# Shaping a nanobody against a DUF2087 protein

A helix leucine, met by side chains from the nanobody's CDR2 and CDR3, marks the binding site on this DUF2087 domain-containing protein from a Bacillota bacterium. Nearby, the target's C-terminal strand pairs with the nanobody's backbone. All structures and binding effects here are computed, not measured, and may be mistaken.

Target sequence: MEKKEKVLQTFMPGGQVKAWPAKLSKQLVILDELARDFELGISYEEKEVNDIIANRYEDYCLVRRMFVDLGFMRRENGVYQLLPEQNWPTYVGEE

Starting nanobody: QVQLVESGGGLVQAGGSLRLSCAASESDSSIKMNGWFRQAPGPEREFVATIFWGDGSLYYRNSVKGRFTISRDNAKNTVYLQMNNMKPEDTAVYYCAAGPSKNSLMRGDFVYWGQGTQVTVSS

Folding the sequences together gives this model.
Amino acid sequence: MEKKEKVLQTFMPGGQVKAWPAKLSKQLVILDELARDFELGISYEEKEVNDIIANRYEDYCLVRRMFVDLGFMRRENGVYQLLPEQNWPTYVGEE
Amino acid sequence: QVQLVESGGGLVQAGGSLRLSCAASESDSSIKMNGWFRQAPGPEREFVATIFWGDGSLYYRNSVKGRFTISRDNAKNTVYLQMNNMKPEDTAVYYCAAGPSKNSLMRGDFVYWGQGTQVTVSS
């Protein structure tokens, strides 16, 4: 709880991404928050995805690419769909 | 070239456990992470778990978090996936993978891949 809230307070004050974290574990927290702007079962064109991300962060190309690369979204023939939260990766800690 | 060989797959009843092993044929100093992926009929390989060698950080697909544990034995060049409380939805061909450390969990960042081992969970 406090780890996620601390990351969001640091990197997304007021709901806007002000700086992109260097560590993947923190990037996943930001991406998780951004992914919640999308709805399951909706098909989005690339421009729609860009516009939704741009409400939170200017580098929408980075986020869109990471959504697909990290399993938050599927892209097929230029159409994007949010994947169920059970598909999303999460940081658990160190062994 | 490093070759990865999975073992430990098979048939298990729902609620049961299996342990997968992935042995590397040799060391490769460029390899700094290991992962497990799986593929059910139809869809692409999906992420299951990754361990980074440097800081030991662990990442899991949400649906397996708390049930699956990835671990590594440096002395044996072997990576394990302990799968507990298994469910029919875990049925898939499981692939181990290895690659250089990157800020990504995607298939494209893994350089070496095993041939896969079938895991089937019956109800």

Numbering is sequential along each chain, with no antibody scheme. Each step mutates the running best, initially the starting nanobody.

## Step 1: L58N

CDR2's L58 hydrogen-bonds backbone to backbone with target V92 and G93 and rests against G93, E94 and E95. What does L58N do?

Prediction: It is predicted to destabilize the complex greatly. No reliable binding arrangement emerges, perhaps because the strand pairing needs nonpolar cover.

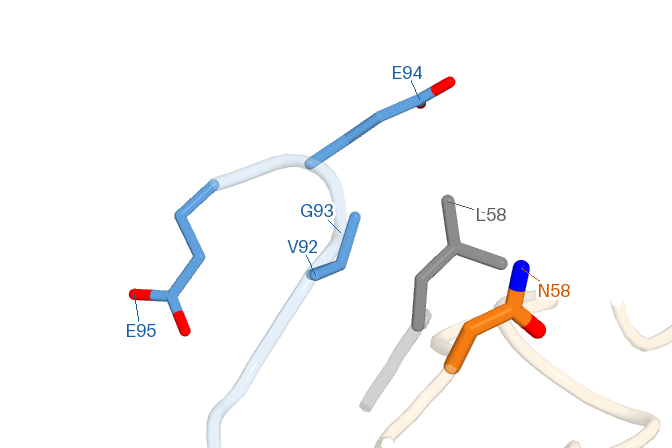
L58N beside target V92 to E95, with the old side chain gray, the new one orange and target residues blue. Only one of the repeated predictions is pictured each time, with dashes for its possible hydrogen bonds; some don't hold up in repeat predictions, and the text doesn't count them.

## Step 2: D55N

CDR2's D55 sits near target E94, which is also negative. What follows from D55N?

Prediction: The designs come out about level, so D55 stays. N55 touches target E94 while binder S57 leaves target Y91, possibly offsetting any relief from repulsion.

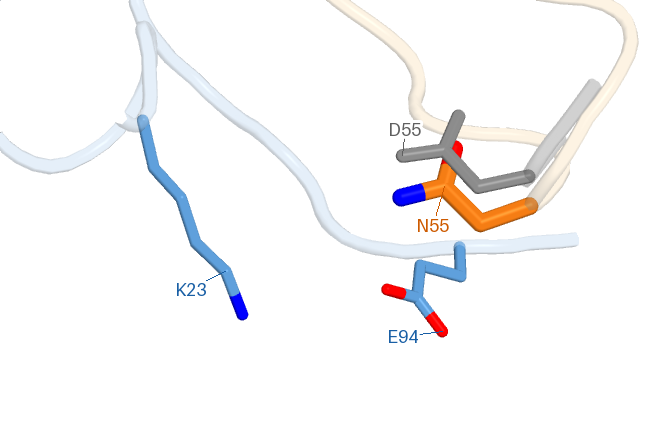
D55N with target K23 and E94.

## Step 3: L58V

How does L58V fare, shortening the side chain that lies along target G93 to E95?

Prediction: It comes out far behind. V58 keeps the backbone bonds and touches target V92 and E95, but packing against G93 and E94 disappears, as does binder S57's contact with target Y91. Leucine's reach probably matters.

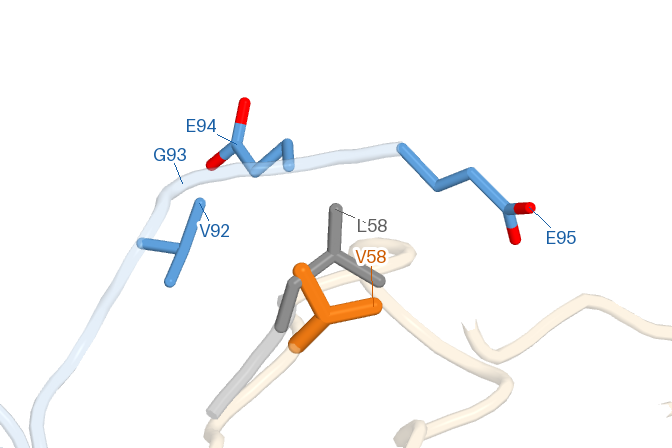
L58V with target V92 to E95.

## Step 4: N103D

CDR3's N103 hydrogen-bonds to the backbone of target A22 and L24 and leans on L24. What about N103D?

Prediction: Modelled stability hardly changes, and N103 stays. D103 only grazes target L24, while binder L58 gains contact with target V92. Why losing the hydrogen bonds costs so little is unclear.

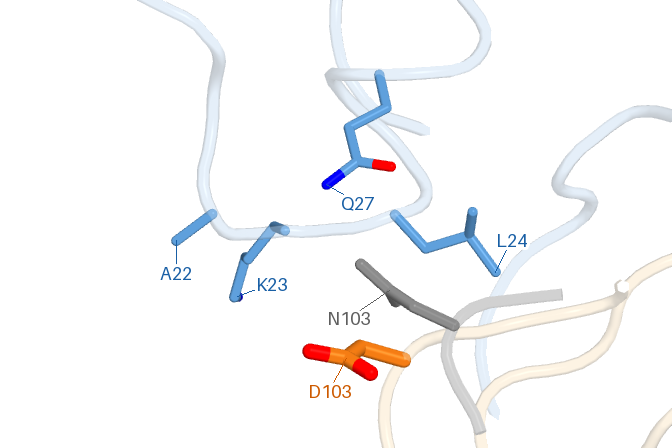
N103D with target A22, K23, L24 and Q27.

## Step 5: Y59I

CDR2's Y59 nestles among target L24, S25, L28 and Y91, hydrogen-bonding to S25's backbone. How does Y59I compare?

Prediction: A large destabilization is predicted. I59 loses target S25 entirely, a likely cause. Binder P43 and E44 gain contacts, while I51 and L58 lose some along the target strand.

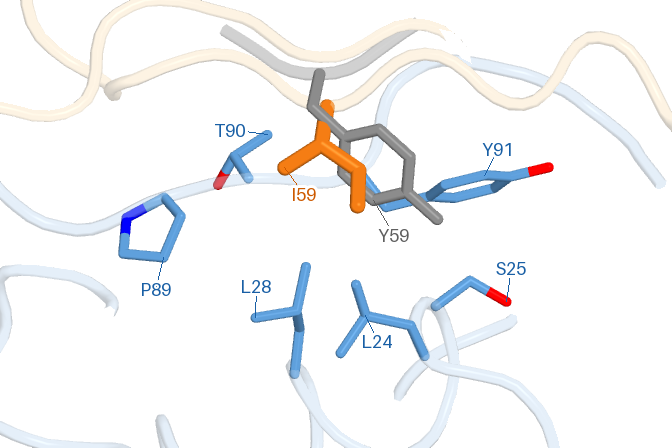
Y59I among target L24, S25, L28 and Y91.

## Step 6: S104N

CDR3's S104 just brushes target L24. What happens with S104N?

Prediction: The mutant falls far behind. N104 hydrogen-bonds to target W20 and Q27, but binder I51 and S57 lose their strand contacts, suggesting that the larger residue shifts the fit.

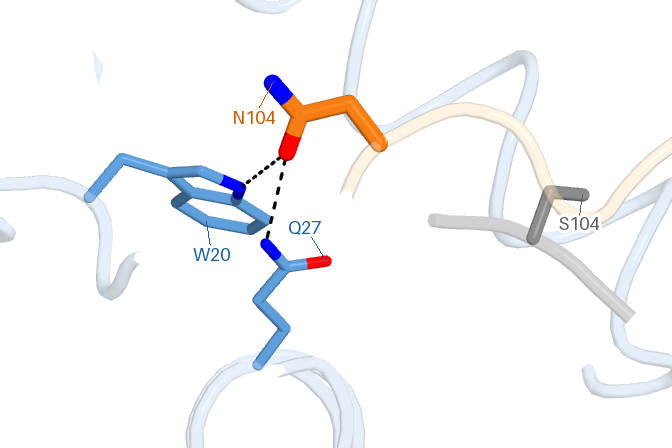
S104N with target W20 and Q27, the old binder overlaid on the new pose.

## Step 7: P100D

CDR3's P100 makes no lasting target contact. What is the effect of P100D?

Prediction: It is predicted to stabilize the complex and joins the running best. D100 has no consistent partner either, so contacts do not explain the gain. Removing proline may let the loop settle differently.

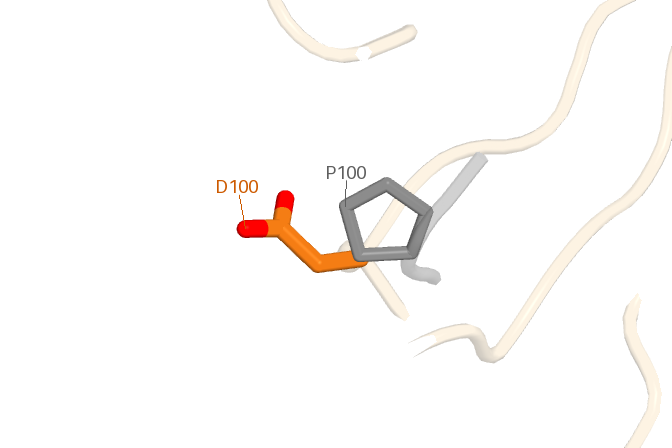
P100D, with no target residue near enough to draw.

## Step 8: Y59V

Y59V puts a small branched group where tyrosine spans target L24, S25, L28 and Y91. What results?

Prediction: It comes out far behind. V59 reaches only target L28 and Y91, and contacts shift around binder N62 and L105. Valine seems too short to fill the space, and it cannot bond to target S25.

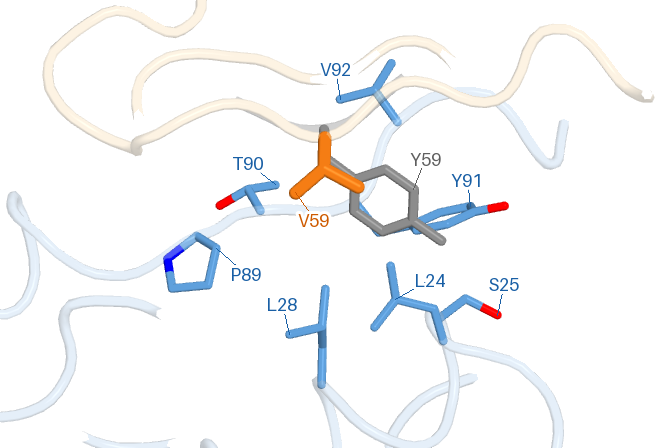
Y59V among target L24, S25, L28 and Y91.

## Step 9: Y59W

And Y59W, which enlarges the ring between the target helix and Y91?

Prediction: Tryptophan is predicted to destabilize the complex sharply. It keeps tyrosine's neighbours and adds target T90, but loses the S25 hydrogen bond, while binder N62 loses one to target W88. Bulk apparently cannot replace tyrosine's shape and hydroxyl.

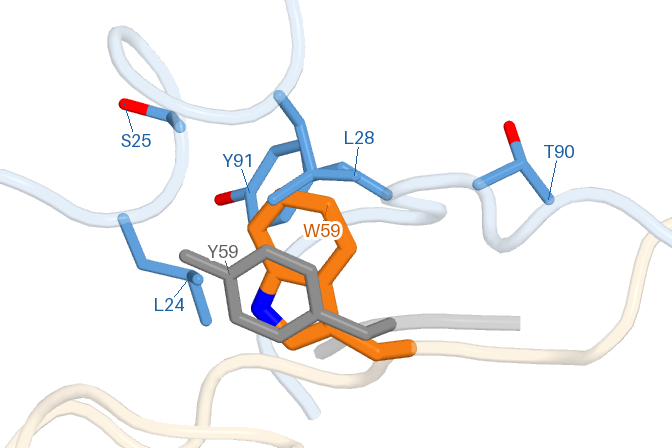
Y59W with target L24, S25, L28, T90 and Y91.

## Step 10: L105I

CDR3's L105 lies against target L24. How does the isomer swap L105I fare?

Prediction: It comes out ahead and is carried forward. I105 touches target L24 and L70, binder L58 gains target V92, and binder N103 gains target K23. Branching nearer the backbone may suit this nonpolar patch.

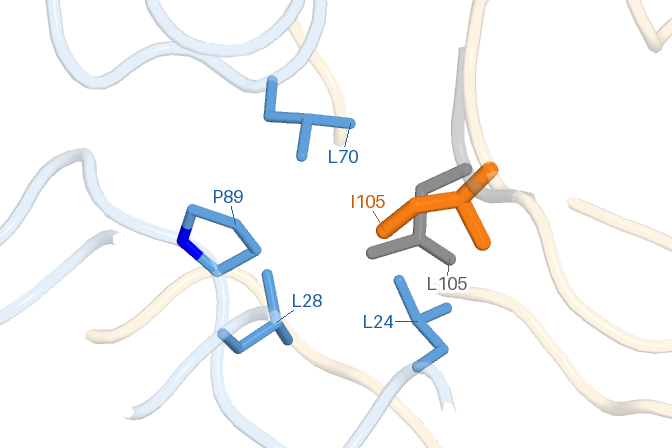
L105I with target L24, L28, L70 and P89.

## Step 11: S104A

What does S104A do by removing the hydroxyl from a residue that skims target L24?

Prediction: Strong destabilization is predicted. A104 still skims L24, while binder M106 loses target R65. Since asparagine also trails, the loop may need a residue both small and polar.

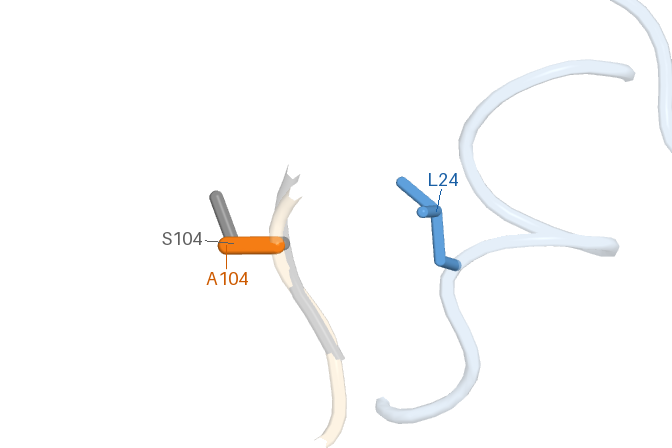
S104A beside target L24.

## Step 12: I105R

Binder I105 contacts target L24 and L70. Where does I105R land?

Prediction: It lands far behind the running best, without a dependable docked structure. A long, charged side chain probably fits poorly between leucines.

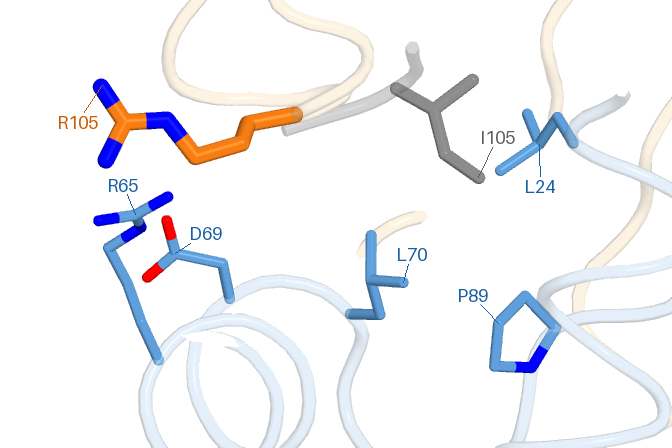
I105R overlaid on the earlier pose, with target L24, R65, D69, L70 and P89.

## Step 13: R107M

CDR3's R107 scarcely reaches target D69. What changes with R107M?

Prediction: Neither design comes out ahead, so R107 remains. M107 has no regular target contact, and binder M106 loses target R65. The position appears peripheral.

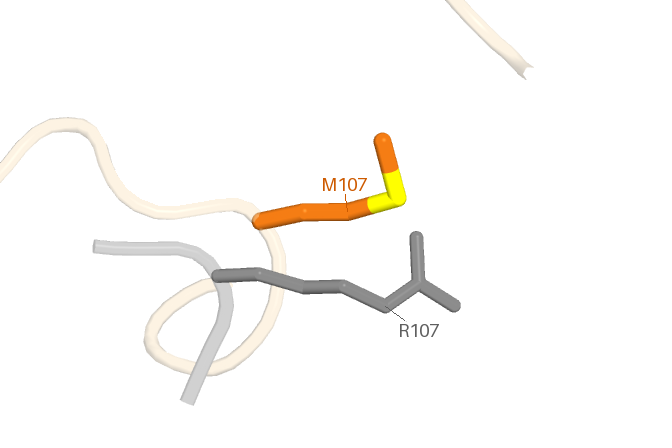
R107M, with no target residue close enough to show.

## Step 14: N103Y

Binder N103 bonds to the backbone of target A22 and L24 and now presses against K23 and L24. How does N103Y do?

Prediction: It is predicted to destabilize the complex. Y103 makes only glancing contact with target A22 and L24, so the ring may be too large to settle there.

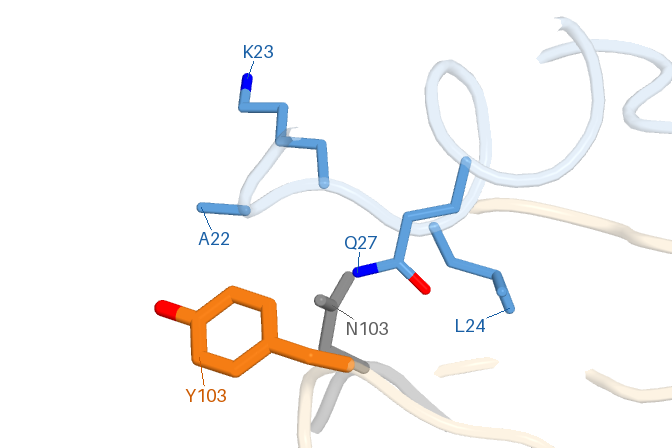
N103Y with target A22, K23, L24 and Q27.

## Step 15: N103S

What about N103S, a smaller polar residue facing target A22 to L24?

Prediction: Serine comes out behind. It loses the hydrogen bonds and hardly meets target L24, probably for lack of reach.

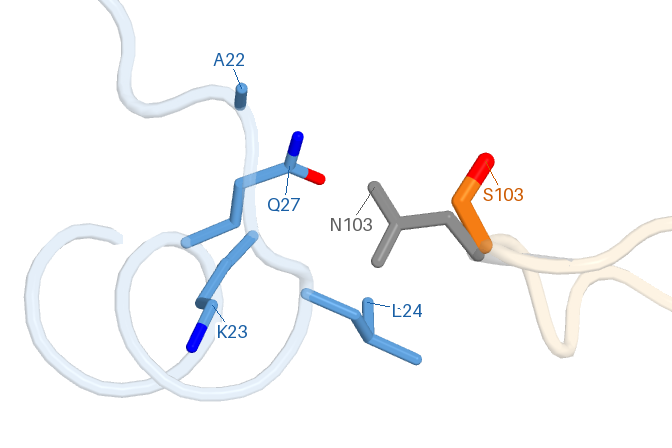
N103S with target A22, K23, L24 and Q27.

## Step 16: M106K

CDR3's M106 lies across target R65, M66, D69 and L70. What does M106K bring?

Prediction: The mutation is predicted to stabilize the complex and enters the running best. K106 gives up target R65 and M66, keeps D69 and L70, and forms a salt bridge with D69. That charge pairing likely outweighs the lost packing.

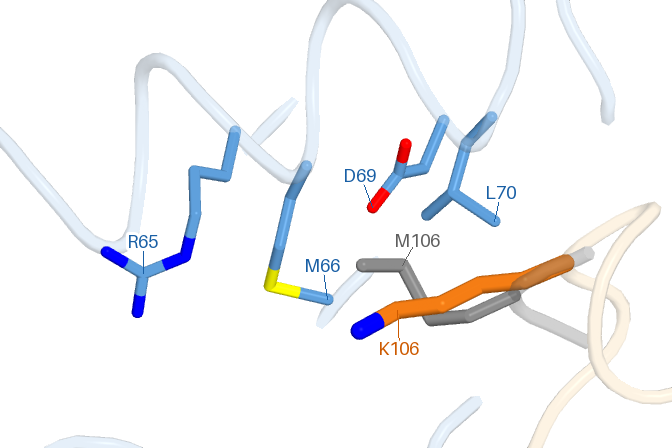
M106K with target R65, M66, D69 and L70.

## Step 17: N103I

N103I replaces the amide bonded to target A22 and L24 with a hydrocarbon. How does it compare?

Prediction: It comes out behind, with I103 merely brushing target L24. Aspartate lost the same bonds without a clear cost in an earlier design, so asparagine-like shape and polarity may matter more than the bonds alone.

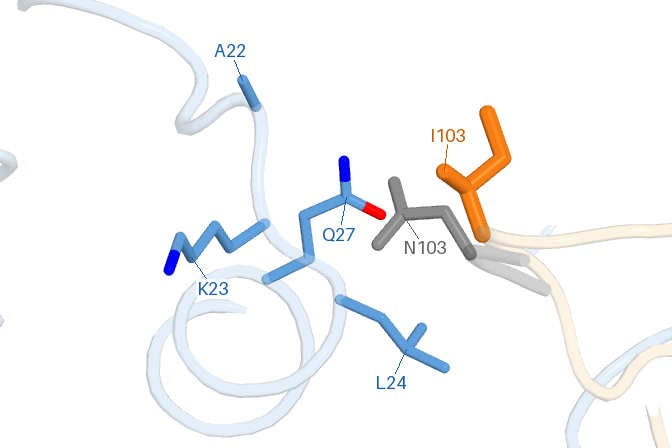
N103I with target A22, K23, L24 and Q27.

## Step 18: L58R

Binder L58 rests on target G93 and the acidic E94 and E95. What happens with L58R?

Prediction: Severe destabilization is predicted. R58 keeps the backbone bonds but loses the packing and forms no salt bridge, while binder K106 loses target L70. Leucine's fit seems more useful here than opposite charge.

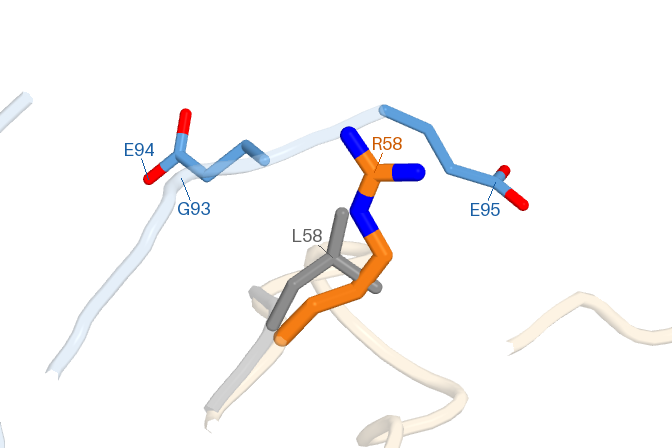
L58R with target G93, E94 and E95.

## Which design leads overall?

P100D/L105I/M106K comes out far ahead of the start in the prediction, with a confidently modelled interface.

Final nanobody: QVQLVESGGGLVQAGGSLRLSCAASESDSSIKMNGWFRQAPGPEREFVATIFWGDGSLYYRNSVKGRFTISRDNAKNTVYLQMNNMKPEDTAVYYCAAGDSKNSIKRGDFVYWGQGTQVTVSS

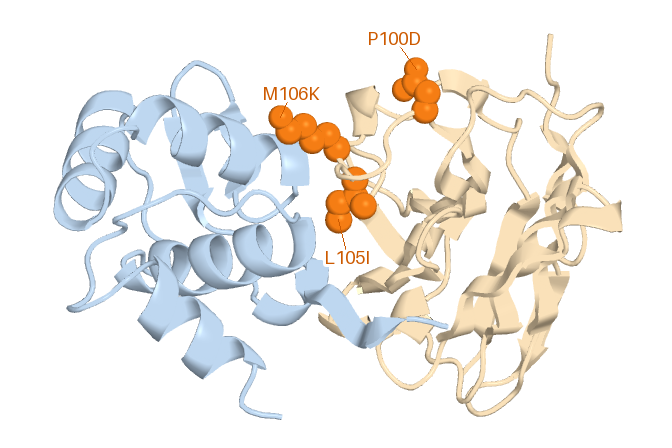
The final complex, with the target pale blue, the binder pale orange and the mutated side chains as orange spheres.

## What does this target want from a binder?

In the models, binder residues 56 to 63 anchor the interface through backbone hydrogen bonds to the target's C-terminal stretch. The predictions favor leucine at 58 to cover that strand, and tyrosine at 59 to span helix and strand while bonding to target S25.

In CDR3, they favor aspartate over proline at 100, asparagine or possibly aspartate at 103, and serine at 104. They also prefer nonpolar isoleucine at 105 against target L24, and positive lysine at 106 opposite target D69.

They argue against shortening position 58, adding polarity or charge there, placing arginine at 105, or resizing 59, 103 or 104. New contacts alone are a poor guide, since Y59W and S104N both add some and still fall far behind.